# Fitting a minibinder to the glycine cleavage system H protein

The binder covers a stretch of strands and adjoining loops on the glycine cleavage system H protein from Piscirickettsiaceae. Valines, a tyrosine and a phenylalanine form a hydrophobic patch there, with acidic side chains close by.

Target sequence: MEPNPDHLRYAPTHEWVSEDDSELTVGITEFAQDQLGDVVYVSLPQPGAQFAAGDVCMFVESVKSASDIHMPVSGTILAVNTELEDSPELINQDAFGDGWIFKVAPDDDASLESLMDSFGYDASLDE

Starting binder sequence: QNLSPEEVEALRELMKEVRKEVREELEREGEYETMEDIKEMFRIVRENPNLPREELVKIVMKARRERLRRAR

The 72-residue binder meets this surface mainly through two helices. Helix 1 lies over target V40, Y41 and V63, while helix 2 covers target Y41, F59, E61 and the loop that follows. The structures and the direction of each binding change are computational predictions, unconfirmed by measurement. Each trial makes substitutions in the current lead, the best binder so far, beginning with the starting design.

## Trial 1: R46A

Q: How is predicted binding affected by R46A?

A: Negatively. R46, on binder helix 2, forms a salt bridge with target E61, hydrogen-bonds to the S62 backbone and lies along the loop from V63 to S65. Alanine has neither the charge nor the reach for this, and the variant finds no reliable placement. The starting design remains the current lead.

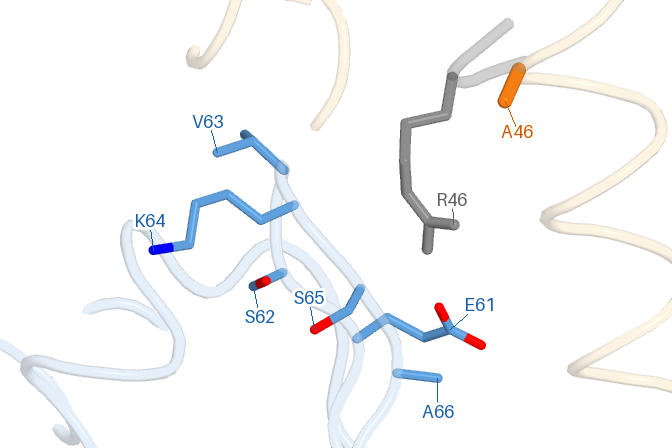
R46A, with the old side chain in gray, the new one in orange and target residues E61 to A66 in blue. Throughout, dashed lines are the polar contacts of just the one model drawn; the text follows the consensus of the predictions, so the two can differ.

## Trial 2: F42H

Q: How would F42H change the interaction with the target?

A: It is predicted to weaken it. F42, on binder helix 2, rests against target Y41 and E61. Histidine keeps a ring but is smaller and more polar, so it probably covers this spot less well. The variant's binding position is uncertain, and F42 stays.

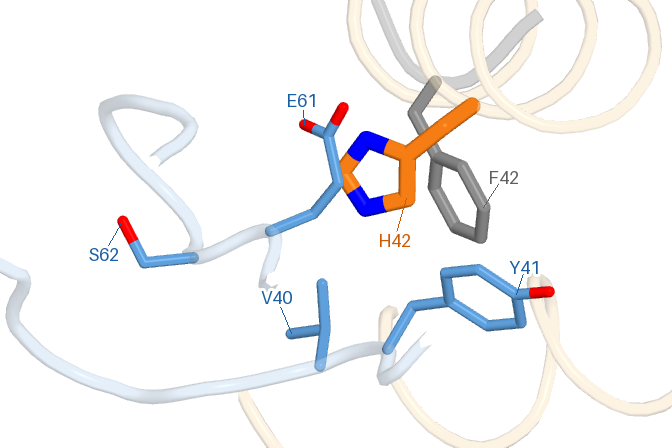
F42H beside target V40, Y41, E61 and S62.

## Trial 3: R46Q

Q: Would the R46Q variant hurt the binder's grip on the target?

A: Yes, it is expected to weaken binding. Glutamine can form hydrogen bonds, but it is shorter than arginine and cannot replace the salt bridge to target E61. No dependable complex emerges, suggesting that polarity alone is insufficient here. R46 is retained.

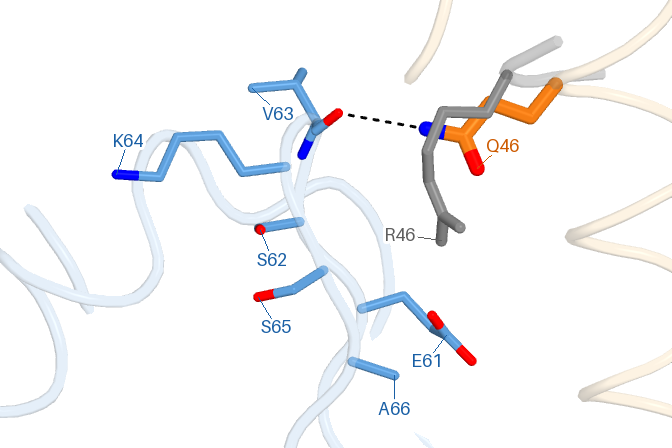
R46Q next to the target segment from E61 to A66.

## Trial 4: V8L and R12Y

Q: How is modelled binding affected by V8L with R12Y?

A: Negatively. On binder helix 1, V8 touches target D38 and V63, while R12 lies against target V40 and P88 and hydrogen-bonds to the D86 backbone. A larger leucine and a rigid tyrosine ring may fit poorly, but their contacts are uncertain and neither can be blamed separately. Both are dropped.

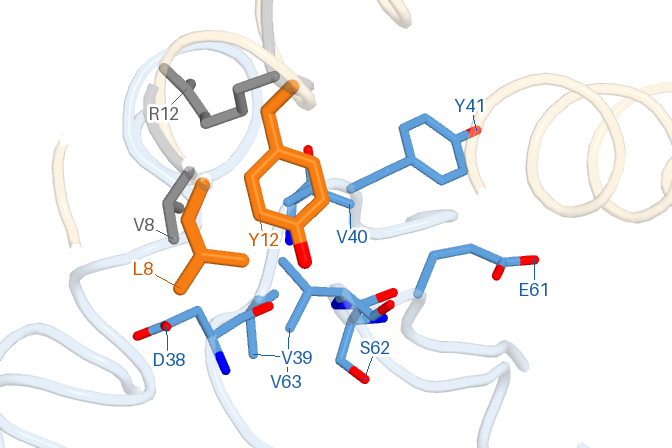
V8L and R12Y, laid onto the earlier design's pose, near target D38, V40, Y41 and V63.

## Trial 5: R12K

Q: How would R12K change the interaction with the target?

A: It is predicted to strengthen it. Lysine keeps the positive charge and the contact with target V40, trading P88 and the D86 backbone for V63. Binder R19 also loses its hydrogen bond to target Y41. The slimmer lysine tip may settle more easily, though the contacts alone do not explain the gain. This variant becomes the current lead.

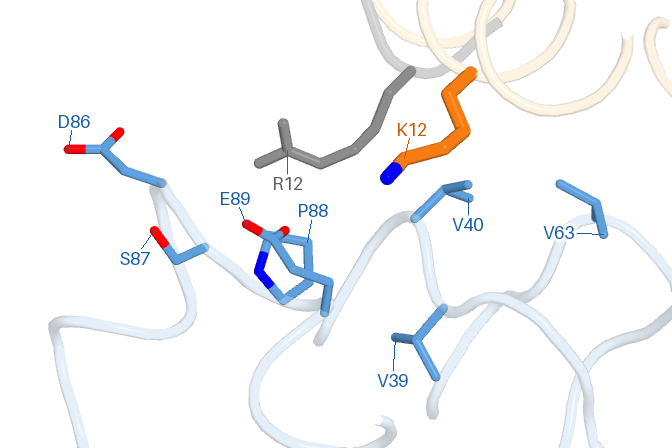
R12K among target V40, V63, D86 and P88.

## Trial 6: I38F

Q: Would the I38F variant hurt the binder's grip on the target?

A: Yes, predicted binding weakens greatly. I38, on binder helix 2, nestles against target Y41 and F59. Another aromatic ring might seem a natural partner for them, yet the variant cannot be placed with confidence. Phenylalanine may be too broad and rigid for the space, and it is not kept.

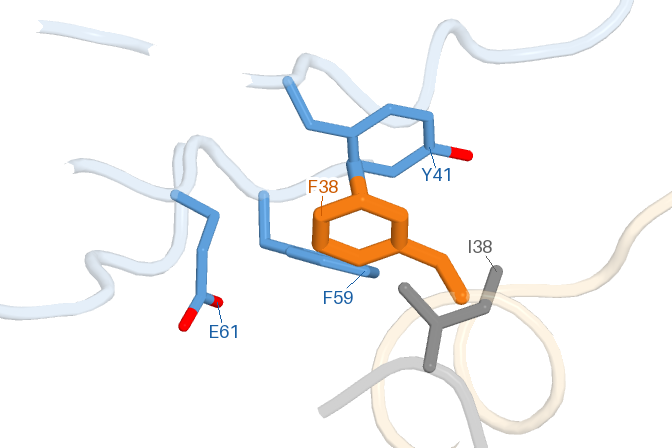
I38F beside target Y41, F59 and E61.

## Trial 7: K12Y

Q: How is computed binding affected by K12Y?

A: Very negatively. Binder K12 lies across target V40 and V63, whereas the tyrosine variant has no well-defined binding position. A bulky, neutral ring probably suits this acid-bordered patch less than a flexible, positive chain. K12 stays.

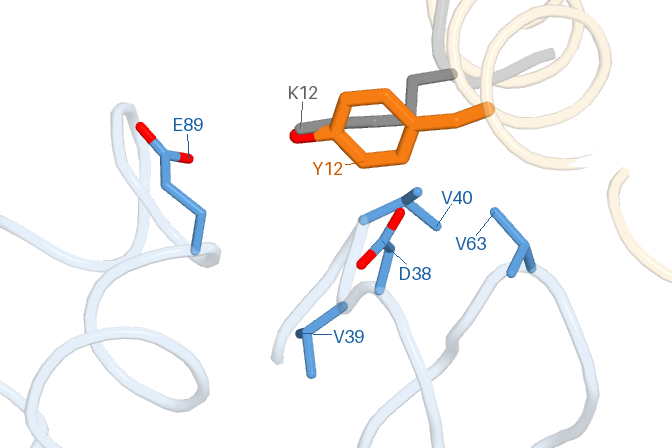
K12Y near target D38, V40, V63 and E89.

## Trial 8: R19A

Q: How would R19A change the interaction with the target?

A: It is predicted to strengthen it greatly. R19, on binder helix 1, leans on target Y41, while alanine makes no consistent contact in this variant. Binder K16 now reaches target V40, although binder V8 loses target D38 and binder F42 loses target V40. Removing a long side chain may let the helix seat more comfortably. R19A joins R12K in the current lead.

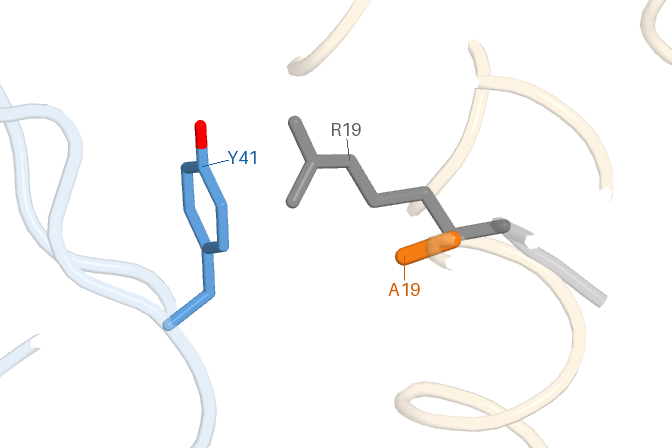
R19A beside target Y41.

## Trial 9: R23E

Q: Would the R23E variant hurt the binder's grip on the target?

A: Yes, it is expected to weaken binding. R23, on binder helix 1, only grazes target Y41, and glutamate finds no lasting partner. Farther along the helix, binder K12 loses the salt bridge it makes with target D38 in the current lead. That loss, or the added negative charge near an acidic target, may outweigh new packing by binder L3, V8 and L11. The current lead is unchanged.

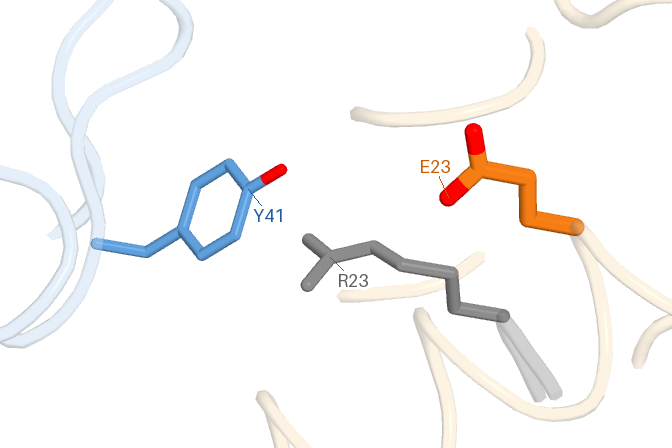
R23E near target Y41.

## Trial 10: K12R

Q: How is predicted binding affected by K12R?

A: Very negatively. Binder K12 touches target D38, V40 and V63 and pairs with the charge of D38. Arginine lies on target V40 and P88 without that salt bridge, and binder K16 loses target V40. As in trial 5, lysine comes out ahead, so shape seems to matter as well as charge. K12 is kept.

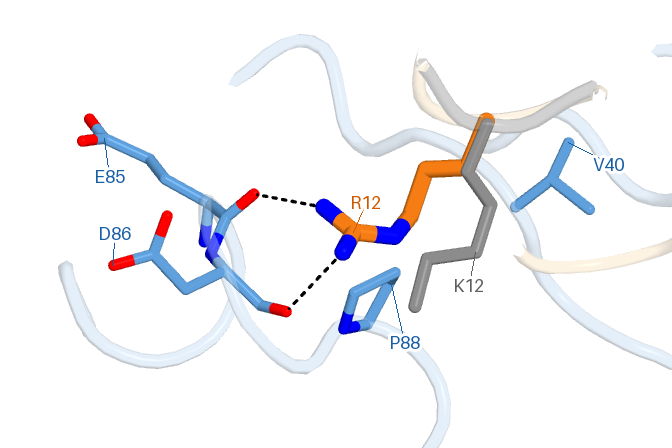
K12R, with the old binder laid onto the new pose, near target V40, E85, D86 and P88.

## Trial 11: K16N

Q: How would K16N change the interaction with the target?

A: It would weaken the modelled interaction. K16, on binder helix 1, rests on target V40, which the shorter, neutral asparagine scarcely reaches. Binder K12 also loses its packing and salt bridge with target D38. Lysine's length and charge may both help here, and K16 stays.

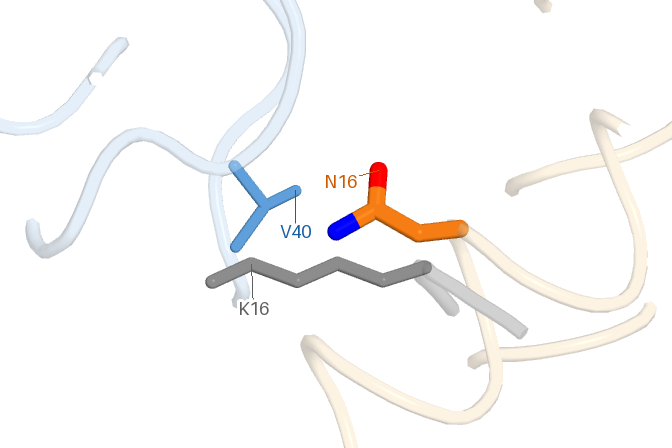
K16N beside target V40.

## Trial 12: F42N and R46V

Q: Would F42N with R46V hurt the binder's grip on the target?

A: Yes, predicted binding falls sharply. Asparagine removes the ring that covers target Y41 and E61, and valine cannot supply arginine's salt bridge to target E61 or its hydrogen bonds to the S62 and S65 backbone. No trustworthy arrangement results. Either substitution could contribute, and neither is carried forward.

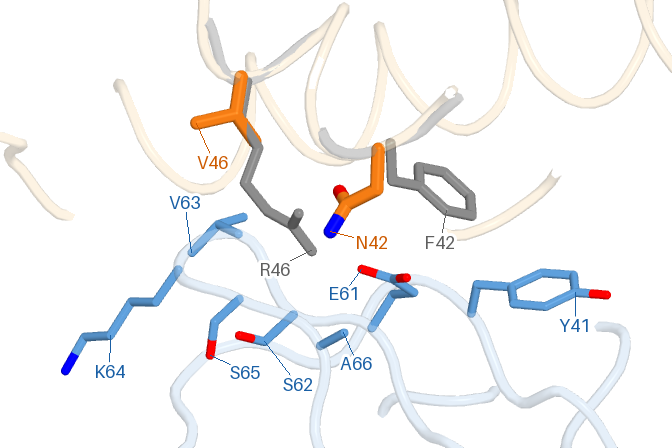
F42N and R46V, laid onto the earlier design's pose, near target Y41 and E61 to A66.

## Trial 13: K12H

Q: How is modelled binding affected by K12H?

A: Very negatively. Histidine hydrogen-bonds to the target V40 backbone and touches V40 and P88, but it is mostly uncharged and gives up the D38 salt bridge. Binder K16 also loses target V40, and binder I38 loses target Y41. New contacts from binder L3 and R46 to target V63 apparently cannot compensate, so K12 remains.

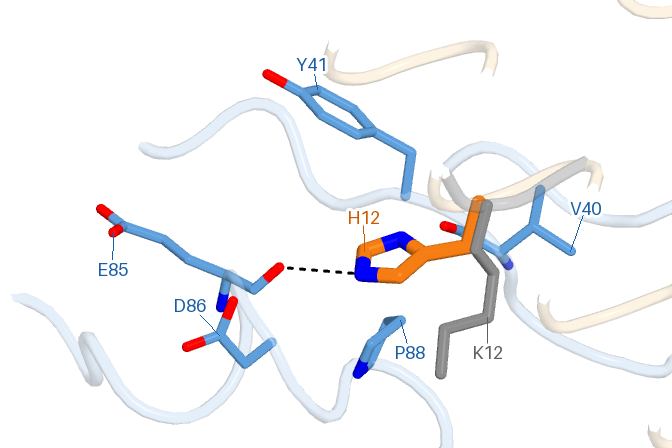
K12H, with the old binder laid onto the new pose, near target V40, Y41, D86 and P88.

## Trial 14: F42Q

Q: How would F42Q change the interaction with the target?

A: It is predicted to weaken it severely. A flexible, polar amide replaces the flat ring lying on target Y41 and E61, and the binder's placement becomes uncertain. Together with F42H, this suggests that the position needs a broad hydrophobic face. F42 is retained.

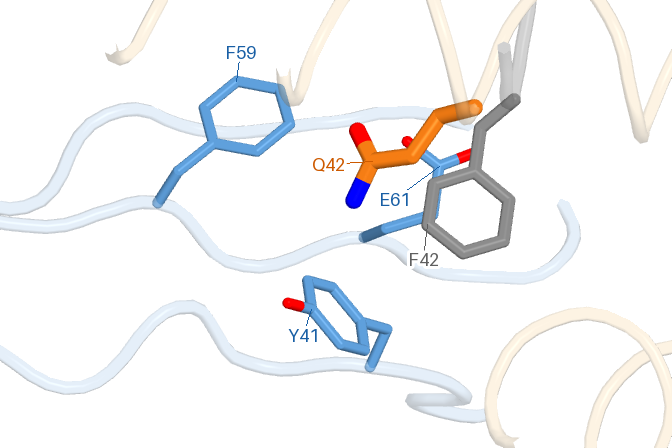
F42Q beside target Y41, F59 and E61.

## Trial 15: R23E and I38M

Q: Would R23E with I38M hurt the binder's grip on the target?

A: No, it is predicted to improve it greatly. Binder E23 gives up arginine's faint touch on target Y41, and M38 rests on target F59 alone, where isoleucine also meets Y41. Binder L3, V8 and L11 gain contacts with target V63, D38 and V40, respectively. Target D38 loses its salt bridge to binder K12 but also escapes the like charge of binder E9.

Since R23E alone does worse on the same lead in trial 9, the gain points to I38M, at least alongside E23. Flexible, unbranched methionine may let the helices settle better. Both substitutions enter the current lead.

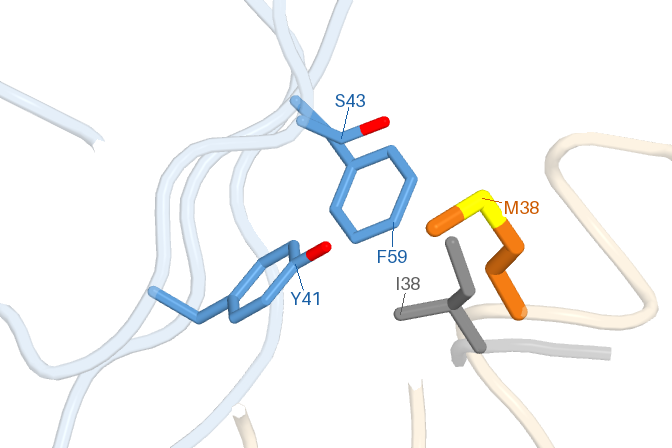
I38M among target Y41, S43 and F59.

## Trial 16: L11I and F42Y

Q: How is computed binding affected by L11I with F42Y?

A: Very negatively. L11, on binder helix 1, covers target V40 and V63, while isoleucine merely brushes V63. Binder Y42 keeps phenylalanine's partners, target Y41, F59 and E61, but adds a hydroxyl that may be costly to bury. Binder M15 and A19 lose target Y41, and binder M35 loses target V56. The two effects cannot be separated, and both substitutions are dropped.

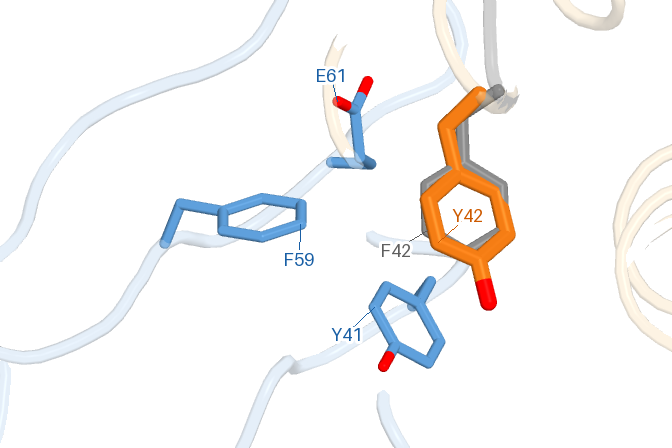
F42Y beside target Y41, F59 and E61.

## Trial 17: R46L

Q: How would R46L change the interaction with the target?

A: It is expected to weaken it greatly. Leucine still touches target E61 but loses the salt bridge, the S62 backbone hydrogen bond and the contacts with K64 and S65. Binder V8 and L11 also slip off target V63, and binder K39 off target A66. Hydrophobic bulk seems a poor substitute for this polar anchor, so R46 stays.

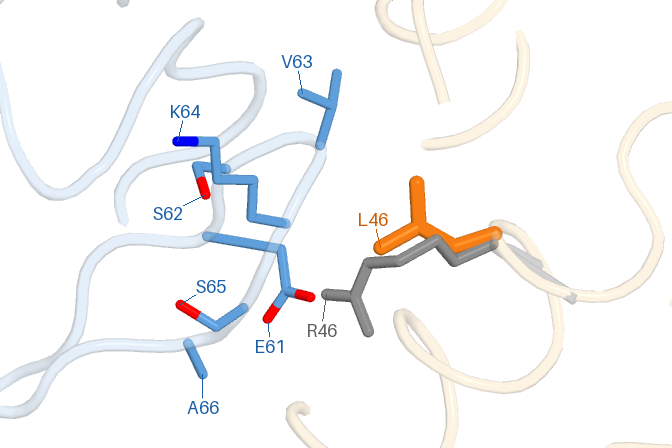
R46L next to target residues E61 to A66.

## Trial 18: F42K and R46T

Q: Would F42K with R46T hurt the binder's grip on the target?

A: Yes, modelled binding is far weaker. Lysine removes the ring that meets target Y41, F59 and E61, and short, neutral threonine removes the salt bridge to E61. Lysine might in principle pair with that glutamate, but no convincing complex forms. The loss cannot be assigned to one substitution, and neither is kept.

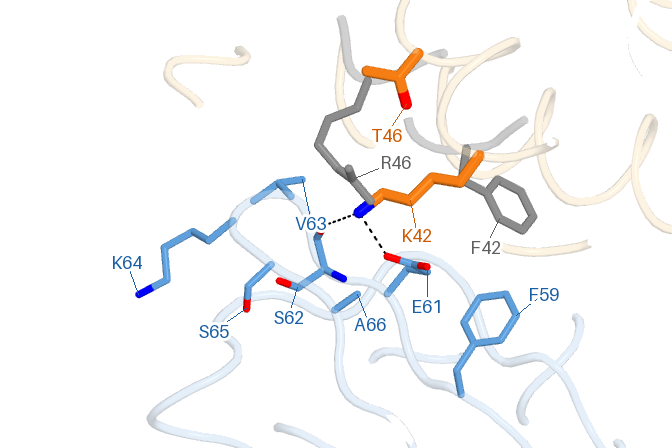
F42K and R46T near target F59 and E61 to A66.

## The final design and what this target wants

The best design overall comes from trial 15 and carries R12K, R19A, R23E and I38M. It is predicted to bind far better than the start, and its interface is modelled with confidence.

Final binder sequence: QNLSPEEVEALKELMKEVAKEVEEELEREGEYETMEDMKEMFRIVRENPNLPREELVKIVMKARRERLRRAR

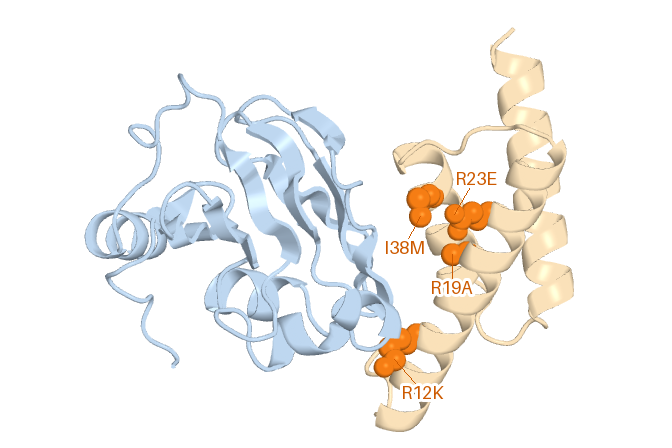
The whole final complex, with the target in pale blue, the binder in pale orange and the side chains that differ from the start as orange spheres.

On binder helix 2, the predictions favor phenylalanine at 42, covering target Y41, F59 and E61, and arginine at 46, pairing with target E61 and the S62 backbone. Every variant that replaces either fares worse. Position 38 does best with flexible methionine against target F59 and poorly with phenylalanine. Binder M35 extends the hydrophobic contact and binder K39 pairs with target D68, though neither is varied here.

On helix 1, the predictions favor lysines at 12 and 16. In the final design they form salt bridges with target E89 and D86, respectively, but their partners shift between designs, so flexible positive charge may matter more than any one pairing. Binder V8, L11 and M15 supply nonpolar cover around target V40 and V63, and position 19 does better with small alanine than with arginine beside target Y41. Binder E23 shows no benefit of its own.

The predictions argue against polar replacements at 42, shorter neutral residues at 46, rings or arginine at 12, and asparagine at 16. They favor a snug hydrophobic center, uncrowded around target Y41, with long positive side chains reaching the nearby acidic residues.